Tuning an antibody against an XRE-family helix-turn-helix domain

The target is the XRE-family HTH domain of a DNA-binding transcriptional regulator from Pedobacter hartonius: MNIVGHNIKKLRQKMEWNQAEVAKRLEISIPAYSKIETGITEIGLTRLFQIAQLFEVSPADILLEEQDHPEVISSDEIIRLQEELRIKDDEVIKLQQKAIELYEELVRK

The starting antibody Fv, numbered sequentially along each chain, is: VH: EVQLVQSGAEVKKPGSSVKVSCKASGYTFDDSHFHWVRQAPGQGLEWIGYIWLEDGSTKYAQKFQGRVTLTSDKSTSTAYMELSSLRSEDTAVYYCARLGDYNSGFKVWGQGTTVTVSS VL: DIQMTQSPSSLSASVGDRVTITCRASEHISDDLSWYQQKPGKVPKLLIYNADSLQEGVPSRFSGSGSGTDFTLTISSLQPEDVATYYCQHKQGPLLTFGQGTRLEIK

Modelled complex:
């Protein structure tokens, strides 16, 4: 199963939206959106940030498996892992934001 | 055909709590939320909150935050609404509702459960 | 929070009249607006979804229109069985907001 497409589908379902509603908000066709959910179409960074913004989640929620958040760990270990995750998420977001800035510069030309 | 069947009428004293059940029968799409709506006598419809059966996630209207708890049993396709610290103003008919499909409005409603709070 | 305000609060009309009920959102919303009919002692019944889409089995005299902040339910030719309270409802994802209702009666 494609993890990105699966996570996007779950985010849509949690909002009680059909595919047409998401396609409308992303300004793409319904078939194009459907291919994103099934994994036929691989999304780029621009689309990833648009989808994350649409669902008001971090890109990590789209990229990571649900099982990456174990439920049975000591309190001290949970705190340490949460901080490490936060730091890594911040690093990923900063790099993705920079990639978007560079992409927008190229398109402008 | 999807049907929502709710538990029977309840009479409660102020300060107590009530738990209403809503069981889905027939064809159910796995991804639907159970929504709870109430209607006091002679009043309009008031949204209470939802539970998403898939992951148990909930959201409550601000008015009910802190007094309502929504739970579910996925194996029996049953949602539960518990309202605590009951007051006479909580006297109402309580409905569960689900979408017929996504973005199509609430096509499927339970029959309603009358909760009477009297001293 | 978005609030939905219906007008009028109540109205009386004659059989055959064109009836218009409005619903105003406190801020700009999409077309995720539904209309319900509720007869005394009955559960609400969906009439219109997505602002202008007629639910299956609902008579064609009912129609919905509007976008943004102003939405309208129209009954083109009022029938005796249309006596009910009508509610608009906005859905933002899984979050719901109902209008206060409009009671419709026959003169």

Every structure and binding effect here is inferred by computation, not observed in an experiment.

Does mutating heavy-chain S to H at position 104 tighten predicted binding? No, it is essentially unchanged. Neither side chain at this CDR-H3 position makes steady contact with the target. Heavy-chain H33 loses a hydrogen bond and light-chain P94 some packing, both with target E16, at little apparent cost. The starting design remains the incumbent, the best so far.

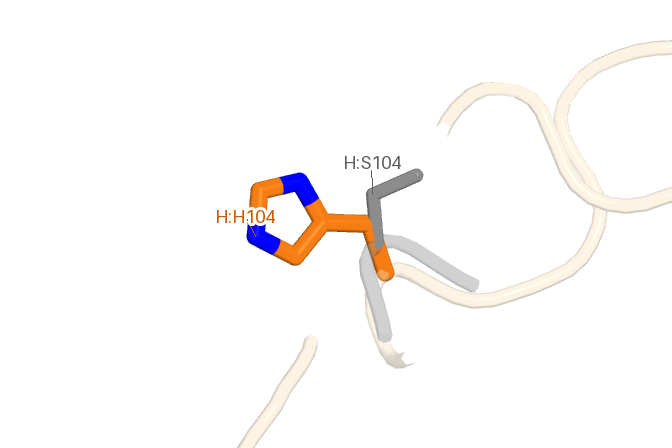
Heavy-chain S to H at position 104, with the old side chain gray and the new one orange; target residues, blue in these close-ups, are too distant to appear. Only one of the repeated predictions is pictured each time, with dashes for its possible hydrogen bonds; the description keeps to bonds found in a majority of the models.

What would you expect from heavy-chain S to G at position 32 and E to Y at position 54, with light-chain L to R at position 96? Expect stronger predicted binding. In CDR-L3, R96 forms a salt bridge with target E16, where leucine had no steady contact. In CDR-H2, Y54 trades a salt bridge with target K10 for packing against K10 and E66 and a hydrogen bond to E66, while heavy-chain D31 takes over pairing with K10. G32, in CDR-H1, gives up only a faint touch on target E16. The new charge pair and aromatic packing are both plausible contributors, but their effects cannot be separated. All three mutations enter the incumbent.

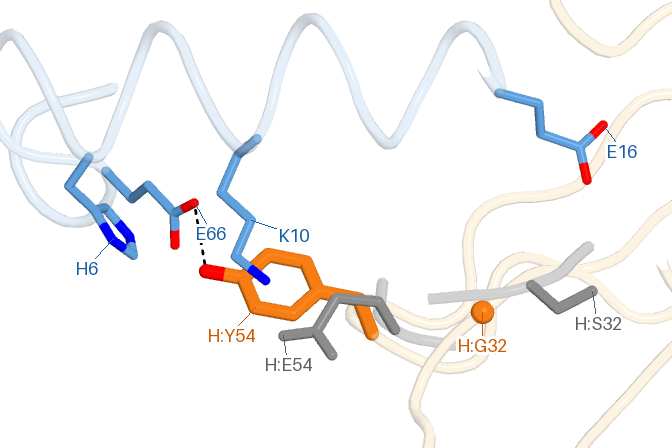
Heavy-chain E to Y at position 54 and S to G at position 32, with target H6, K10, E16 and E66.

Does a variant with heavy-chain H to N at position 33 and S to H at position 104 bind less well than the incumbent? Yes, far less well in the prediction. H33, in CDR-H1, hydrogen-bonds to the backbone of target K14 and packs against K14 and E16, while S104 only grazes target E21. The variant cannot be placed reliably on the target, so there are no new contacts to explain the drop. Both mutations are discarded.

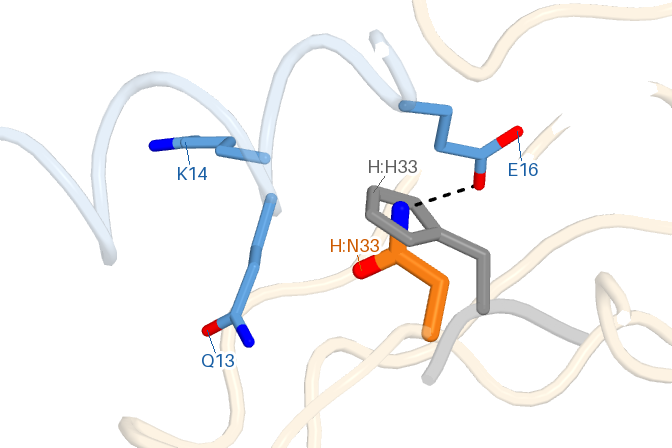
Heavy-chain H to N at position 33, with target Q13, K14 and E16.

Do heavy-chain W to F at position 52 and G to S at position 100 make modelled binding tighter? Yes, they do. The smaller CDR-H2 ring still lies against target Q13 and K14, though it leaves K10, and S100 in CDR-H3 has no steady target contact. Around them, heavy-chain H33 regains its hydrogen bond to target E16, Y54 gains one to target H6, and D55 forms a salt bridge with target K14. A compact ring may let its neighbors settle against the target helix, although S100 could also contribute. This step keeps both mutations.

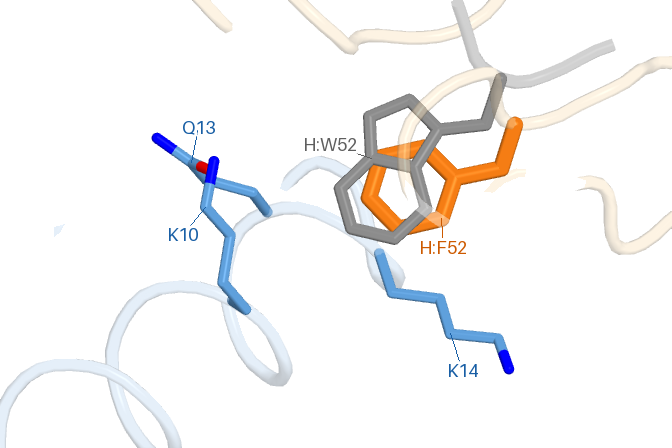
Heavy-chain W to F at position 52, with target K10, Q13 and K14.

What should happen with heavy-chain H to N at position 33 and L to R at position 99? Expect much weaker computed binding. N33 keeps the histidine's hydrogen bonds to target E16 and the K14 backbone but stops packing on K14. R99, in CDR-H3, lies against target E16 as leucine did and adds a hydrogen bond to its backbone. However, heavy-chain Y102 loses its packing on target Q13 and E16, which may outweigh the new bond. The incumbent stays.

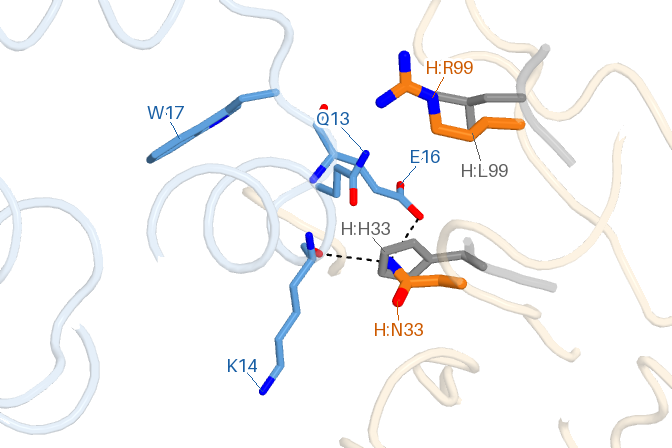
Heavy-chain H to N at position 33 and L to R at position 99, with target Q13, K14, E16 and W17.

Is binding poorer with heavy-chain L to R at position 99 and light-chain Q to A at position 55? Yes, it is predicted to be much poorer, and no dependable binding arrangement emerges. Q55, in CDR-L2, has no steady target contact to lose, so suspicion falls on replacing the leucine that rests against target E16. A long, charged side chain may fit badly there, though this step does not isolate it. Neither mutation is kept.

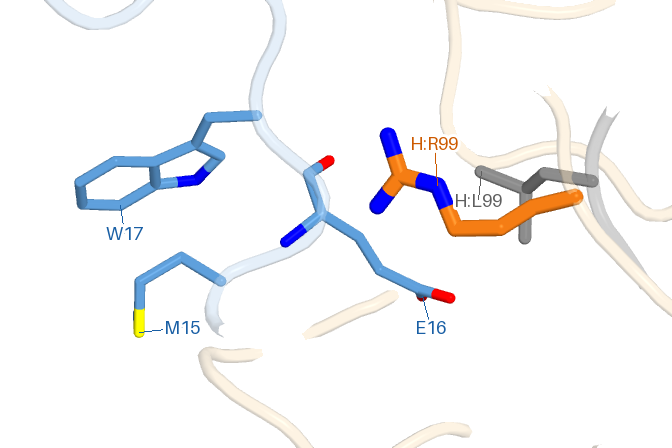
Heavy-chain L to R at position 99, laid onto the incumbent's pose, with target M15, E16 and W17.

Does the antibody bind more tightly with heavy-chain H to N at position 33, L to R at position 99 and K to A at position 107? No, modelled binding is weaker. N33 preserves the hydrogen bonds to target K14 and E16, and R99 now forms a salt bridge with E16, but heavy-chain Y102 again loses its packing on target Q13 and E16. Position 107, in CDR-H3, has no steady target contact either way. The setback is smaller than with the first two mutations alone, perhaps because removing the lysine makes another positive charge easier to accommodate. The incumbent holds.

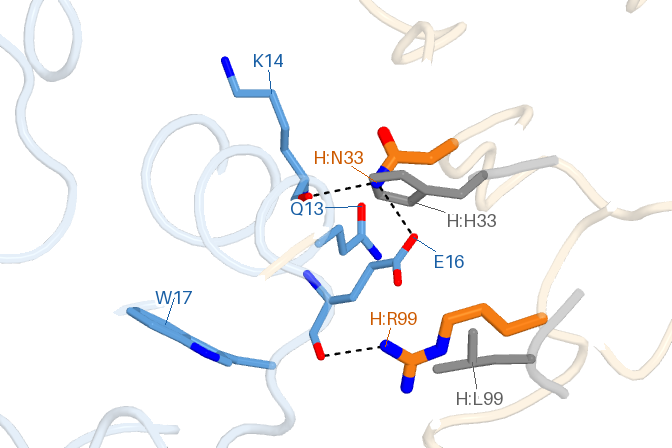
Heavy-chain H to N at position 33 and L to R at position 99, with target Q13, K14, E16 and W17.

What would you expect from heavy-chain G to H at position 32 together with H to N at position 33? Expect weaker predicted binding. H32 finds no steady partner on the target, and N33 retains the hydrogen bonds while giving up packing on target K14. Heavy-chain D30 and F52 gain contacts with target K10, but Y102 again lets go of target Q13 and E16. Gains along the helix apparently fail to cover that loss, and the pair is dropped.

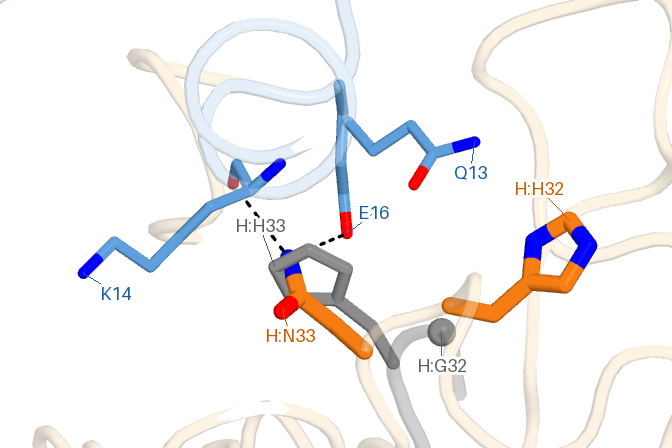
Heavy-chain G to H at position 32 and H to N at position 33, with target Q13, K14 and E16.

Does binding suffer with heavy-chain H to N at position 33 plus light-chain K to R at position 91 and G to Y at position 93? Yes, and the predicted loss is large. N33 holds its usual hydrogen bonds. In CDR-L3, K91 bonds to the backbone of target M15 and E16 and packs on E16, whereas R91 keeps only the E16 backbone bond. Y93 packs on target M15, which glycine merely brushed, but the antibody shifts and light-chain P94 loses contact with target M15 and E16. The added bulk may crowd this loop. The incumbent is unchanged.

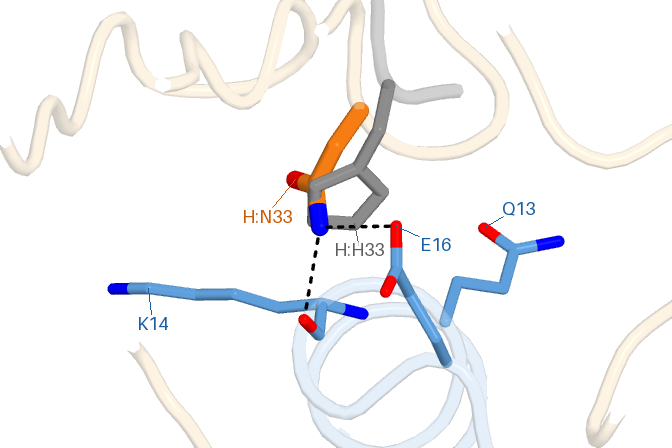
Heavy-chain H to N at position 33, with target Q13, K14 and E16.

Is the modelled complex tighter with heavy-chain L to W at position 99 and light-chain S to D at position 30? No, it is much weaker, and the antibody's placement becomes uncertain. An aspartate in CDR-L1 might seem suited to target R25, which S30 only skims. Tryptophan, though, may be too large for the space leucine fills beside target E16. That would fit the arginine results, although position 99 is never changed alone. Both mutations are set aside.

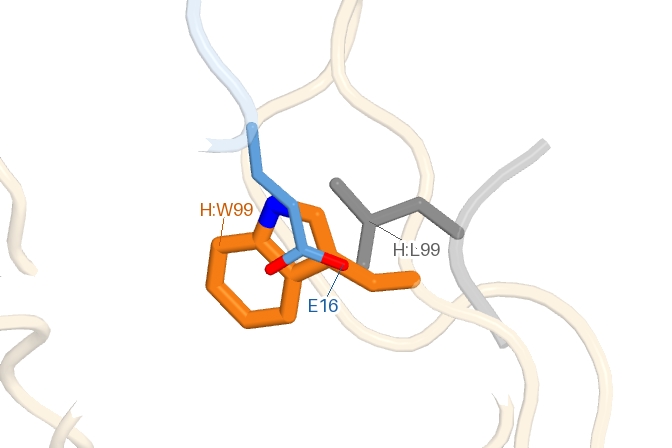
Heavy-chain L to W at position 99, laid onto the incumbent's pose, with target E16.

What should come of heavy-chain F to S at position 52 and D to Y at position 55, with light-chain K to H at position 91? Expect far weaker predicted binding, with no trustworthy model of the complex. These mutations remove the ring against target Q13 and K14, the charge paired with K14, and the long side chain reaching the backbone of target M15 and E16. Any of those losses could matter, and none of the mutations is retained.

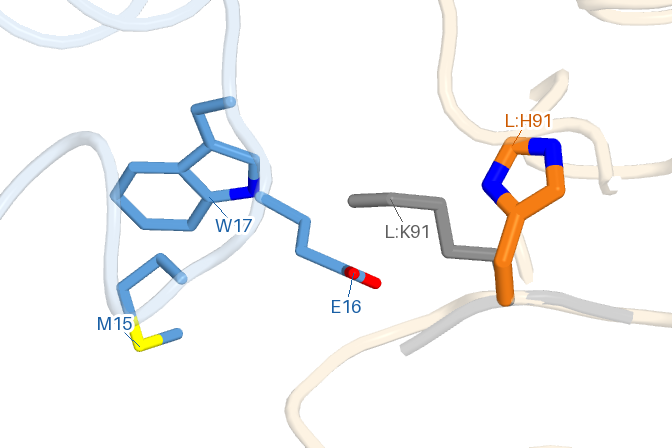
Light-chain K to H at position 91, laid onto the incumbent's pose, with target M15, E16 and W17.

Does a variant with heavy-chain H to N at position 33 and L to P at position 53 bind less well? No, it is predicted to bind better. N33 again hydrogen-bonds to target E16 and the K14 backbone, and this time heavy-chain Y102 keeps its packing. Position 53, in CDR-H2, makes no steady target contact before or after, yet heavy-chain D30, D31 and Y54 gain contacts with target K10, Q13 and H6 respectively. Light-chain K91 and P94 give up contacts with target E16. Proline may stiffen CDR-H2 in a useful shape, and the value of N33 seems to depend on its companions. Both mutations join the incumbent.

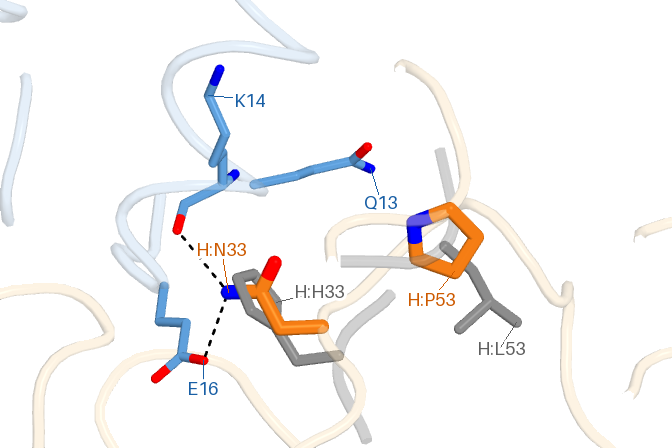
Heavy-chain H to N at position 33 and L to P at position 53, with target Q13, K14 and E16.

Do heavy-chain H to R at position 35 and D to G at position 55 strengthen binding? No, computed binding is far weaker. R35, in CDR-H1, turns a hydrogen bond to target E16 into a salt bridge, but G55 forfeits the salt bridge with target K14. Heavy-chain Y102 also loses its packing on target E16, and N103 its hydrogen bonds to the backbone of target E16 and N18. Another charge at E16 seems poor compensation for all that, and the incumbent stays.

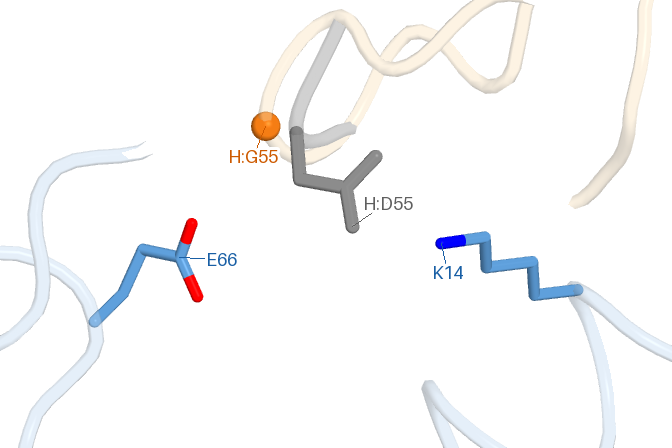
Heavy-chain D to G at position 55, with target K14 and E66.

What would you expect from heavy-chain N to S at position 33 and F to L at position 52, with light-chain P to M at position 94? Expect a steep fall in predicted binding, with no reliable placement on the target. Serine may be too short to link target K14 and E16 as N33 does. Leucine lacks the flat face that F52 now lays across target K10, Q13 and K14, and methionine replaces a rigid proline against target M15. The blame cannot be divided, and all three are dropped.

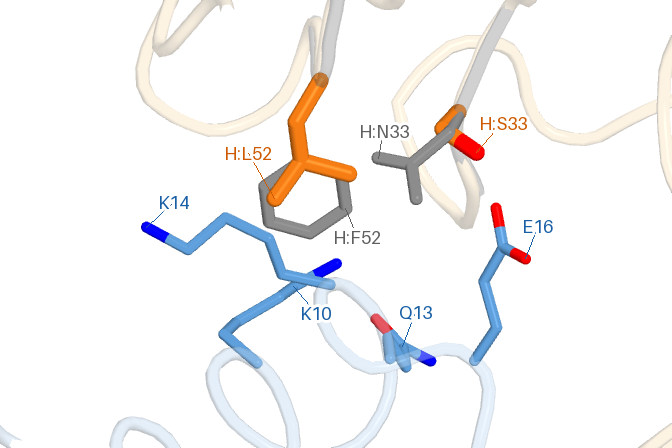
Heavy-chain F to L at position 52 and N to S at position 33, laid onto the incumbent's pose, with target K10, Q13, K14 and E16.

Does heavy-chain F to I at position 34 weaken binding? No, predicted binding improves. Neither residue makes steady contact with the target, so the contacts do not explain the gain. This CDR-H1 position lies between N33 and H35, which both hydrogen-bond to target E16, and isoleucine may support them better from within the antibody. The mutation goes into the incumbent.

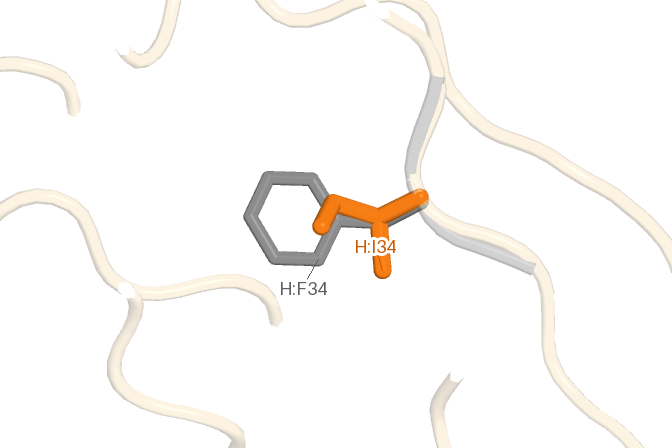
Heavy-chain F to I at position 34, with no target residue near enough to show.

Does the antibody bind more tightly with heavy-chain D to H at position 30 and light-chain P to R at position 94? No, modelled binding is much weaker. H30, in CDR-H1, still hydrogen-bonds to target K10, and R94 packs on target M15 as proline did. Elsewhere, heavy-chain N103 loses its packing and hydrogen bond with target N18. Removing an acid near the target's lysines or loosening CDR-L3 could be responsible, but this step cannot tell which. Neither mutation is kept.

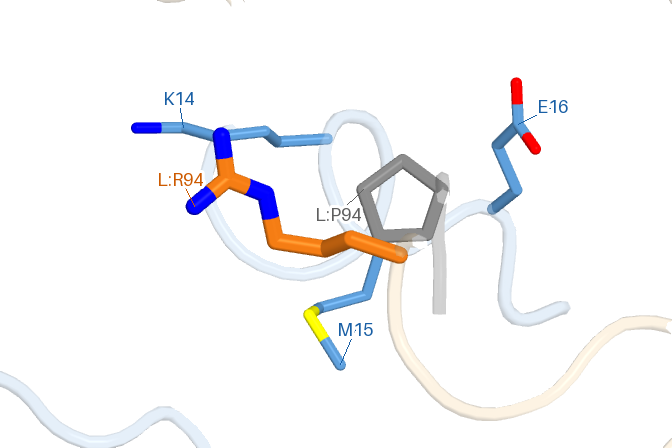
Light-chain P to R at position 94, with target K14, M15 and E16.

The best design overall carries heavy-chain G32, N33, I34, F52, P53, Y54 and S100, plus light-chain R96. It is predicted to bind far better than the start, through a confidently modelled interface: VH: EVQLVQSGAEVKKPGSSVKVSCKASGYTFDDGNIHWVRQAPGQGLEWIGYIFPYDGSTKYAQKFQGRVTLTSDKSTSTAYMELSSLRSEDTAVYYCARLSDYNSGFKVWGQGTTVTVSS VL: DIQMTQSPSSLSASVGDRVTITCRASEHISDDLSWYQQKPGKVPKLLIYNADSLQEGVPSRFSGSGSGTDFTLTISSLQPEDVATYYCQHKQGPLRTFGQGTRLEIK

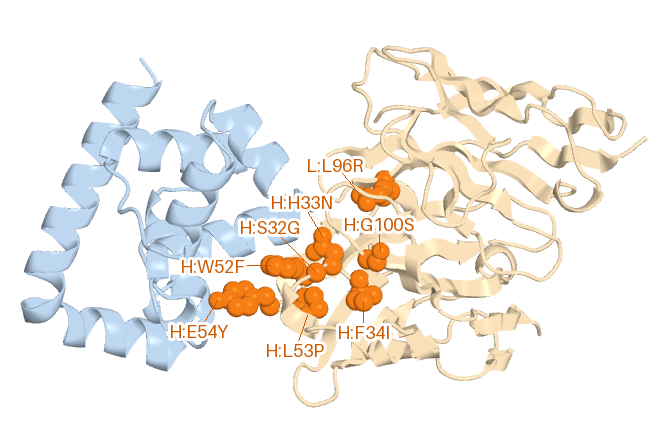
The final complex, with the target pale blue, the antibody pale orange and side chains that differ from the start as orange spheres.

The predictions favor a binder that surrounds target E16 with hydrogen bonds from heavy-chain N33 and H35, a salt bridge from light-chain R96, and packing from heavy-chain L99 and Y102. The aromatic Y102 and polar N103 of the heavy chain also cover target W17 and N18, and their grip loosens in several weaker variants.

Along the target helix, the models favor acids and rings. Heavy-chain D31 and D55 pair with target K10 and K14, while heavy-chain F52 and Y54 between them cover target H6, K10, Q13 and K14. Light-chain P94 supplies a compact contact with target M15. Positions without steady target contact deserve attention too, as heavy-chain I34 shows.

The predictions argue against extra arginines at heavy-chain 35 or 99, tryptophan at heavy-chain 99, bulkier residues at light-chain 93 or 94, and losing the heavy-chain ring at 52 or acid at 55. Those warnings all come from combined mutations, so they mark risks without assigning individual blame.